Scientist: The target is a DUF4136 domain-containing protein from an unclassified Bacteroides.

Target sequence: MLLLTGLASCSGLKVVQDHDSTIDFSLYETYNFTPAADSIPLNQMSKIRLFNAISSAMNESDIRWAADPDLFVHVHMLRNGKTKSNVTYGQGETYNLGSGFSTTYMDYSEFSEGSLFFDIIDAKRNQLVWTSKASGAIKSADILTEKDIDKIVKKAFRNFPPR

Starting minibinder: SAEERFKKIVELAKGEINEESLKEIKELAKGIPLEEFIELVAKTDEPGPNSYLTFYLYNISYEEFVEKVKEVLQ

In silico complex, binder last:
């Protein structure tokens, strides 16, 4: 079987990424999280580990935290066939899909229960600019270890920021 | 001092996060008012690792956090 190497070696973790090709990501210097973090159905320890790992990934990309940021990082999780991707943040506003995405829509039927989605939003434009969807991140409502979270986040942010 | 305790929180947050390190982080944060913690986060070379910990340590909403940051950093 000549095609086994890629999928089998990942232990079921699959990442699908897309971004707005019209955006110059080199102009972004700062980020913050959205308050949707409280909606993720993980225990407190797992959430702290997850957001800490995301913070480290952003800092490695030279994008530092700020209260009034260039980017918002919105993290949501597929649970019971649903996610909170369209949940408003701030004062009831939602974000728009940027026109430069190569895929105009993507439903969640392709992703397993417990998949994690990492959306990055231009704060001024209120517009999605990058997304990464990690399938197989959580196989069965288990508590995520530090090692599991580091692997998930490292793979999910591998091509962030895009060239 | 609060600054010394904050520096230790940053170092712990960079390492392995487990029950023991979180307990130590909570103890170090005791007695640091939210406003002072936000000032320290804003001054730190690597404030990003601690942004979510602020929500956790002070049990505040997004709206409360945004308002406090504006008050403190203006």

All structures and binding effects discussed here are computed predictions, not experimental measurements.

What happens with Y52R, in the binder's fourth helix?

Colleague: It is predicted to destabilize the complex, so the starting design remains our reference for comparison. The binder's Y52 lies against the target's A37, K47, I48 and F51, a largely nonpolar patch. A flexible, charged arginine probably suits that surface less than an aromatic ring does, but this variant cannot be placed reliably, so its contacts are unknown.

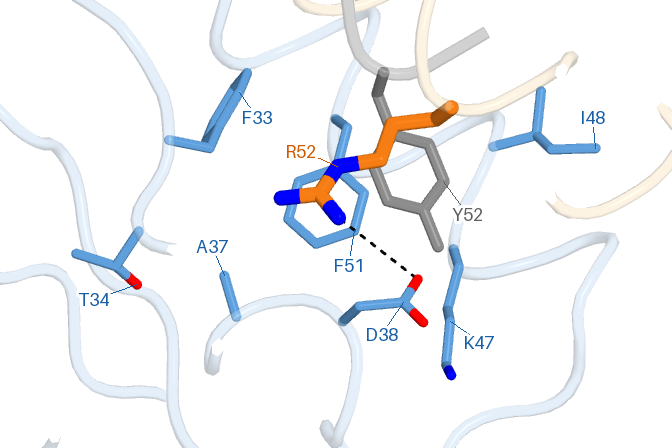
Binder swap Y52R near target A37, K47, I48 and F51, with the old side chain in gray, the new one in orange and target residues in blue. In every panel, a dashed line is a polar contact in that particular model; a bond that most other predictions lack is treated as absent in the text.

Scientist: What about P49L, earlier in the same helix?

Colleague: The modelled interaction gets much stronger, and this variant becomes the reference. Neither proline nor leucine holds a steady contact with the target here. The gains appear in the binder's fifth helix, where Y62 now meets target N32 and K70 meets target A67. Replacing the rigid proline may change how the binder settles, but the local contacts don't explain so large an effect.

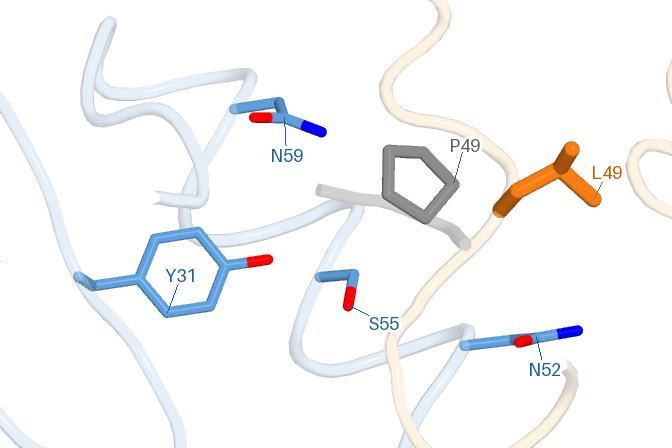
Binder swap P49L with target N52, S55 and N59.

Scientist: Suppose we add E16D in a loop, with N50L and F55V in the fourth helix.

Colleague: Together they are predicted to boost binding greatly, and all three join P49L in the reference. Binder E16 touches target E146 and F55 grazes target D38, whereas their replacements have no lasting partner. Position 50 has none either way.

Elsewhere, binder E46 gains a hydrogen bond to target N59, P47 shifts from target N59 to W65, and I17 settles against target R49. Binder Y52 gives up a hydrogen bond to target Q44 and its contact with K47. This suggests an indirect adjustment of the interface, with no single swap identifiable as the cause.

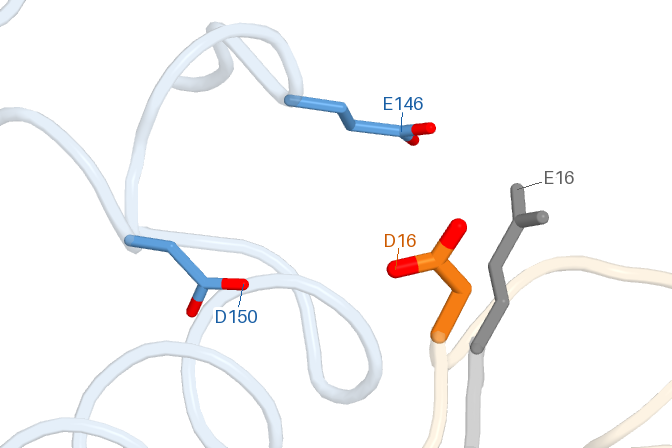
Binder swap E16D with target E146 and D150.

Scientist: How do P47I, L49P and Y52F fare, all in the fourth helix?

Colleague: They are predicted to be tolerated, with no real gain, so the reference stays. Binder I47 keeps the contact with target W65. F52 retains the tyrosine's contacts with target F33, A37 and F51 and adds I48, suggesting that the ring matters more than the hydroxyl. Binder position 49 moves from target N52 to S55, and the backbone of binder G48 loses its hydrogen bond to that serine.

Proline returns to position 49 without a net penalty, so leucine's earlier advantage may depend on the surrounding sequence.

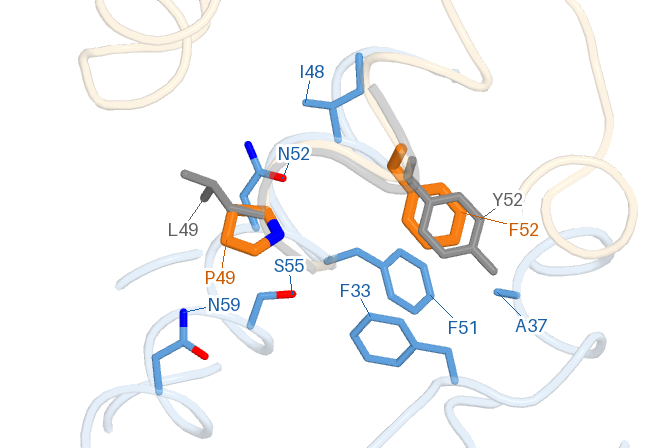
Binder swaps Y52F and L49P with target F33, A37, I48, F51, N52 and S55.

Scientist: And the loop swap E46D, combined with L49R and Y52P?

Colleague: That set is predicted to be damaging and is dropped. Binder D46 still hydrogen-bonds to target N59, and R49 exchanges leucine's contact with target N52 for a hydrogen bond to S56. P52 touches target I48 and F51 but no longer reaches F33 or A37. Binder G48 also loses its bond to target S55, and L22 its contact with target M45.

Proline is a plausible culprit, since it removes the aromatic ring and lacks the backbone NH used in helical hydrogen bonding, but its effect is not isolated.

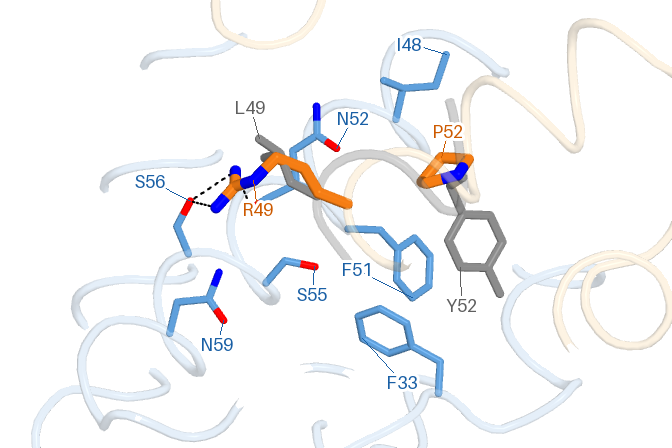
Binder swaps Y52P and L49R with target F33, I48, F51, N52 and S56.

Scientist: What comes of A13V, E19L and Y56R, in the first, second and fourth helices?

Colleague: The modelled interaction gets weaker, so none is kept. Binder position 13 still only brushes target N52, and position 19 still rests on target M45. R56 preserves the tyrosine's contacts with target Q44 and I48 and adds a salt bridge to D38. Meanwhile, binder Y52 shifts from target A37 to D38, I17 stops nestling against target R49, and L49 picks up target S55.

An exposed salt bridge often yields little, because both charges give up water to form it. Here it may not offset the disturbed packing.

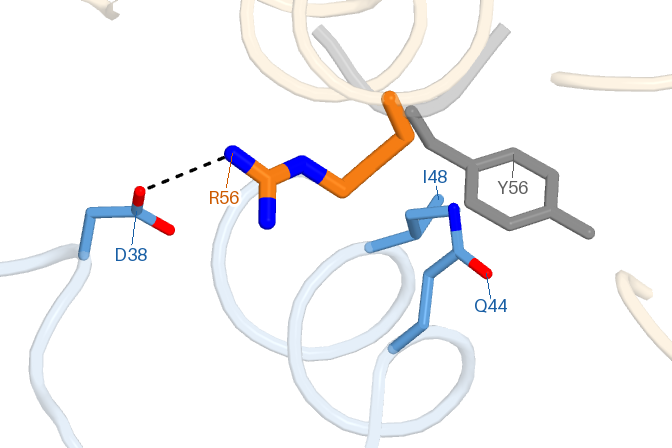
Binder swap Y56R with target D38, Q44 and I48.

Scientist: Take I17E, in the loop after the first helix, along with P47F and Y52F.

Colleague: Predicted binding is about level, and the reference stands. Binder E17 loses isoleucine's packing against target I48 and R49, but keeps the backbone hydrogen bond to that arginine and forms a hydrogen bond to target N52. F47 stays on target W65, while F52 again covers target F33, A37, I48 and F51.

Binder E46 loses its bond to target N59, L49 trades packing against target N52 for a backbone hydrogen bond, and the backbone of E63 bonds to target D38. These gains and losses may roughly cancel.

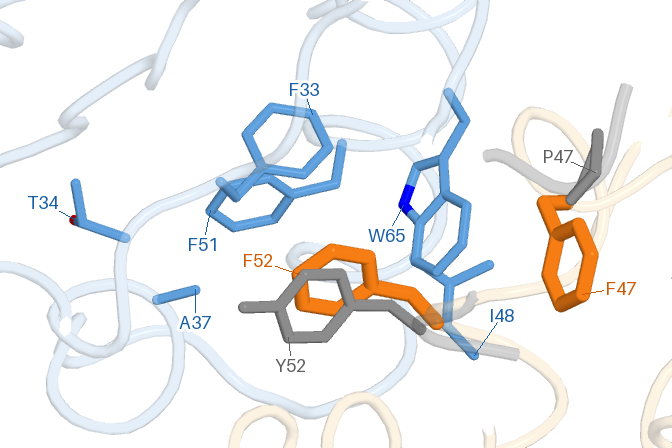
Binder swaps Y52F and P47F with target F33, A37, I48, F51 and W65.

Scientist: What about I17M and E46Q, plus E63D in the fifth helix?

Colleague: They are predicted to be neutral and are not carried forward. Binder M17 also gives up the packing against target I48 and R49 while preserving the backbone bond, which needs no particular side chain. Q46 hydrogen-bonds to target N59 and lies against it, so a charge seems unnecessary there. The shorter D63 still reaches target P35.

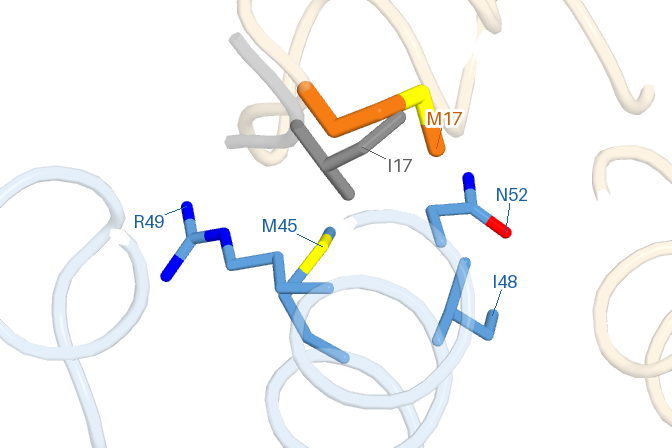
Binder swap I17M with target M45, I48, R49 and N52.

Scientist: How does L49M do alone?

Colleague: The modelled interaction is essentially unchanged, so leucine stays. Both side chains lean on target N52, and being nonpolar and similar in size, they seem to do the same job.

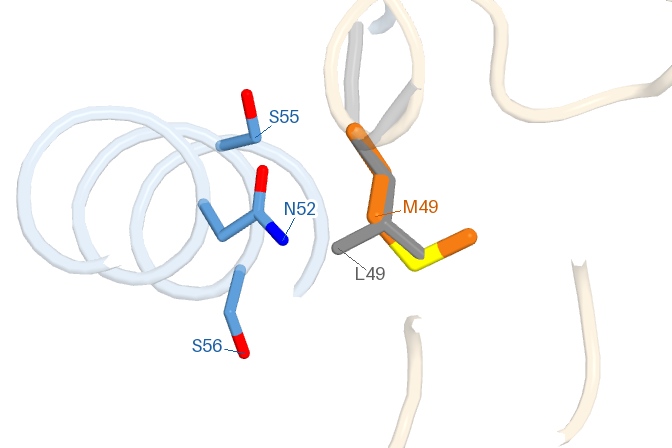
Binder swap L49M with target N52, S55 and S56.

Scientist: And Y62L, in the fifth helix?

Colleague: It is predicted to be tolerated, though it doesn't displace the reference. Binder Y62 hydrogen-bonds to target N32 and W65 and lies against N32 and F33. Leucine, which has no hydroxyl or ring, loses all of that and touches target D38 instead.

Binder Y52 leaves target A37, gaining a hydrogen bond to Q44 and contact with K47 and I48. Binder L22 and E63 lose target M45 and P35, respectively. The rearrangement around Y52 may compensate, but the contacts don't clearly explain the even result.

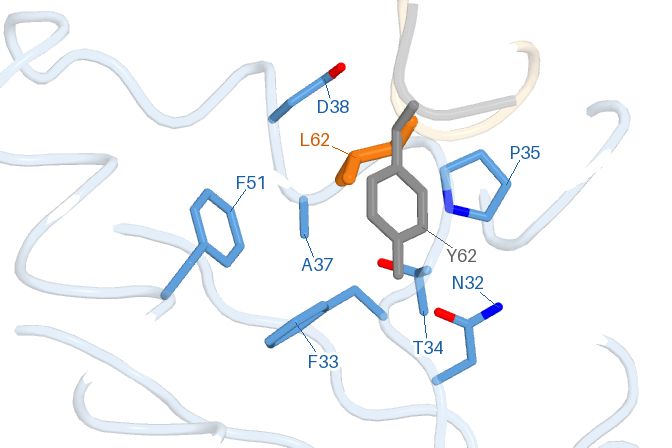
Binder swap Y62L with target N32, F33, P35 and D38.

Scientist: What does P47F do by itself?

Colleague: It is predicted to leave the complex about as stable, and proline is retained. Either residue sits against target W65. Binder S51 also comes into contact with that tryptophan, while E46 loses its bond to target N59 and L49 its contact with target N52. The broad tryptophan ring appears to accept various nonpolar partners.

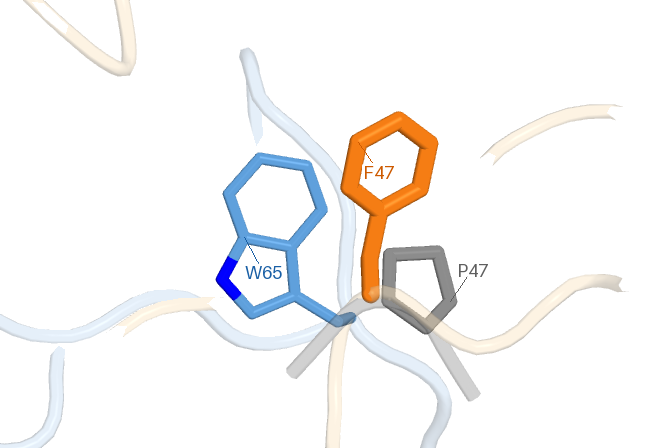
Binder swap P47F with target W65.

Scientist: Consider N18L in a loop, Y56T in the fourth helix and V69F in the fifth.

Colleague: Modelled binding holds steady, and the reference is unchanged. Binder position 18 only skims target M45 and R49 either way. T56 still reaches target Q44 and I48, and F69 stays on target W65, although binder I17 and L22 lose their packing against target R49 and M45, respectively. In this combination, position 56 apparently needs no aromatic ring.

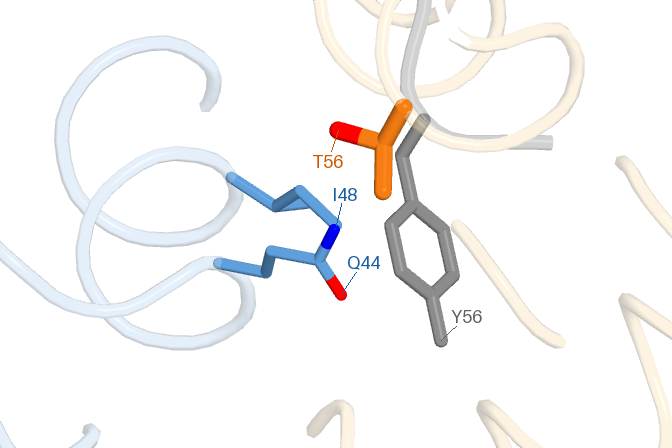
Binder swap Y56T with target Q44 and I48.

Scientist: What if L53I in the fourth helix comes with V66A and V69T in the fifth?

Colleague: The trio is predicted to be tolerated without benefit, so it is left out. Binder I53 makes fuller contact with target I48 than leucine does. The small A66 loses target A67, while T69, shaped much like valine, keeps target W65. Binder E46 and S51 gain packing against target N59 and W65, respectively, and Y52 trades target A37 for K47. The contact at position 66 seems expendable in this setting.

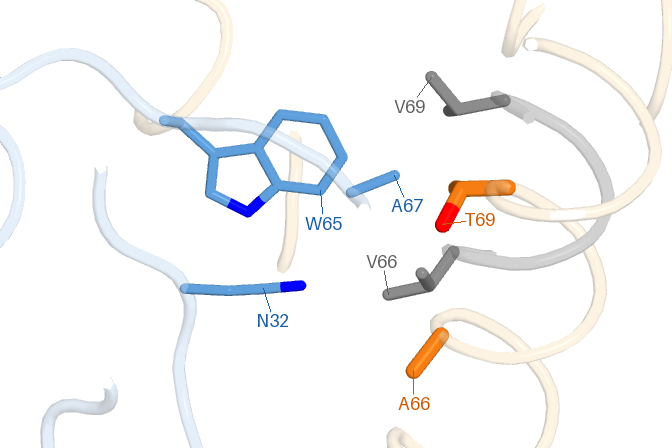
Binder swaps V69T and V66A with target N32, W65 and A67.

Scientist: How about L22V, in the second helix?

Colleague: It is predicted neither to boost nor to diminish binding appreciably, and leucine remains. Binder L22 spans target M45 and I48, whereas the shorter valine reaches only M45. Binder I17 and Y56 also cover target I48, which may soften the loss.

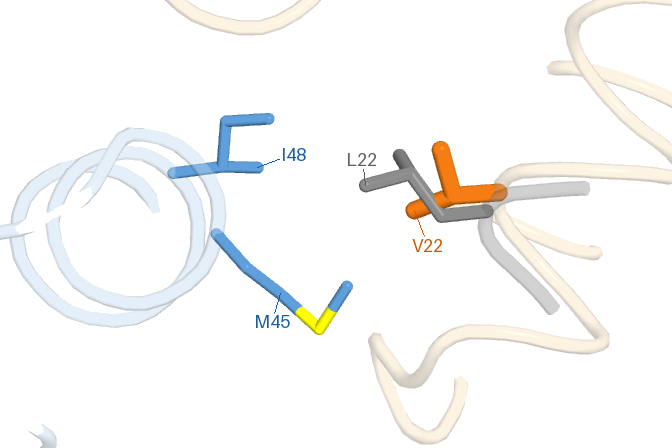
Binder swap L22V with target M45 and I48.

Scientist: And E46Y and P47L, with N59D in the binder loop after the fourth helix?

Colleague: The modelled interaction is about as strong as before, so the reference carries on. Binder Y46 loses the hydrogen bond to target N59 and finds no steady replacement. L47 keeps target W65, and the binder's own position 59 has no consistent contact in either form. Binder V66 gains target W65 as L22 loses target M45. Again, the bond from position 46 looks optional.

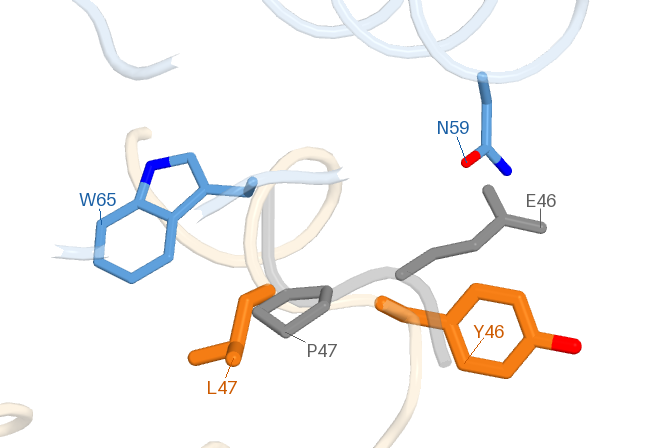
Binder swaps P47L and E46Y with target N59 and W65.

Scientist: What is the effect of L53W?

Colleague: Tryptophan is predicted to be tolerated but not advantageous, and is not adopted. It rests against target I48, which leucine only grazes, and binder E46 adds packing against target N59. There seems to be room for bulk here, with little reward for it.

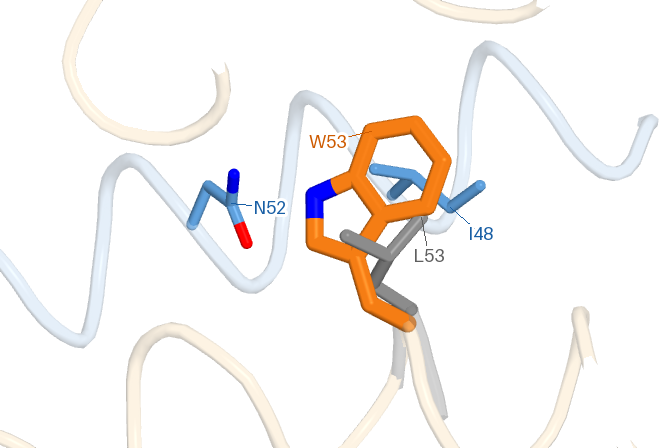
Binder swap L53W with target I48 and N52.

Scientist: What about D16R, L53D and Y56F together?

Colleague: They are predicted to diminish binding, and the reference is kept. Binder R16 reaches target E146 and forms a salt bridge, where D16 has no steady partner. D53 replaces leucine's light touch on target I48 with a hydrogen bond to N52. F56 keeps target Q44 and I48, and binder E46 gains packing against target N59.

The added contacts don't explain the decline. Since isoleucine and tryptophan are tolerated at position 53, a charge beside the nonpolar target I48 may be costly, though the other swaps could contribute.

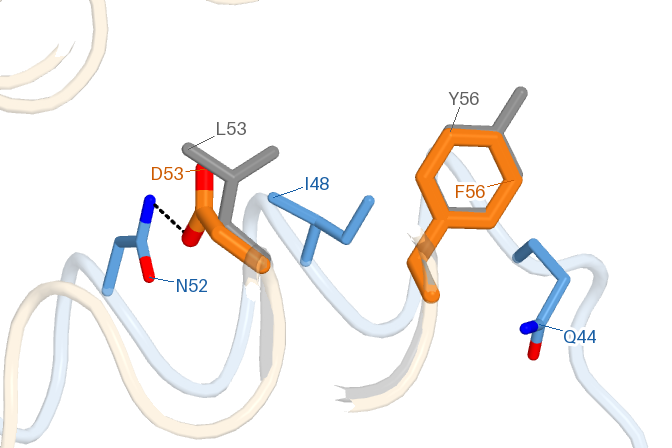
Binder swaps Y56F and L53D with target Q44, I48 and N52.

Scientist: Which design comes out best overall?

Colleague: The one carrying E16D, P49L, N50L and F55V. Its modelled interaction is far stronger than the starting design's, and its interface is predicted with confidence.

Final sequence: SAEERFKKIVELAKGDINEESLKEIKELAKGIPLEEFIELVAKTDEPGLLSYLTVYLYNISYEEFVEKVKEVLQ

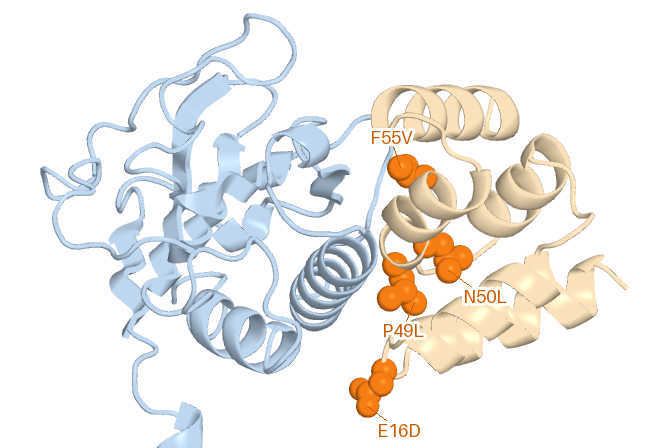
The whole final complex, with the target in pale blue, the binder in pale orange and the side chains that differ from the start as orange spheres.

Scientist: So what does this target want from a binder?

Colleague: The predictions favor an aromatic ring at binder position 52, tyrosine or phenylalanine, against target F33, A37 and F51. Binder I17, L22 and Y56 supply largely nonpolar cover for the target helix bearing M45 and I48, with some freedom in side chain, and the backbone at 17 consistently bonds to target R49. Target W65 is met by binder P47, F65 and V69. Position 47 accepts several nonpolar residues, and 69 also takes phenylalanine or threonine. The hydrogen bonds from binder E46 and Y62 appear replaceable.

The large predicted gains come from swaps that make no steady target contact when introduced, so residues that may shape the binder's fit deserve attention, especially in the fourth helix. The predictions disfavor arginine at 52. Less certainly, because they come with other swaps, they also argue against proline at 52, aspartate at 53 and arginine at 56. They favor keeping that stretch of the binder uncharged, even where a charge offers a new salt bridge or hydrogen bond.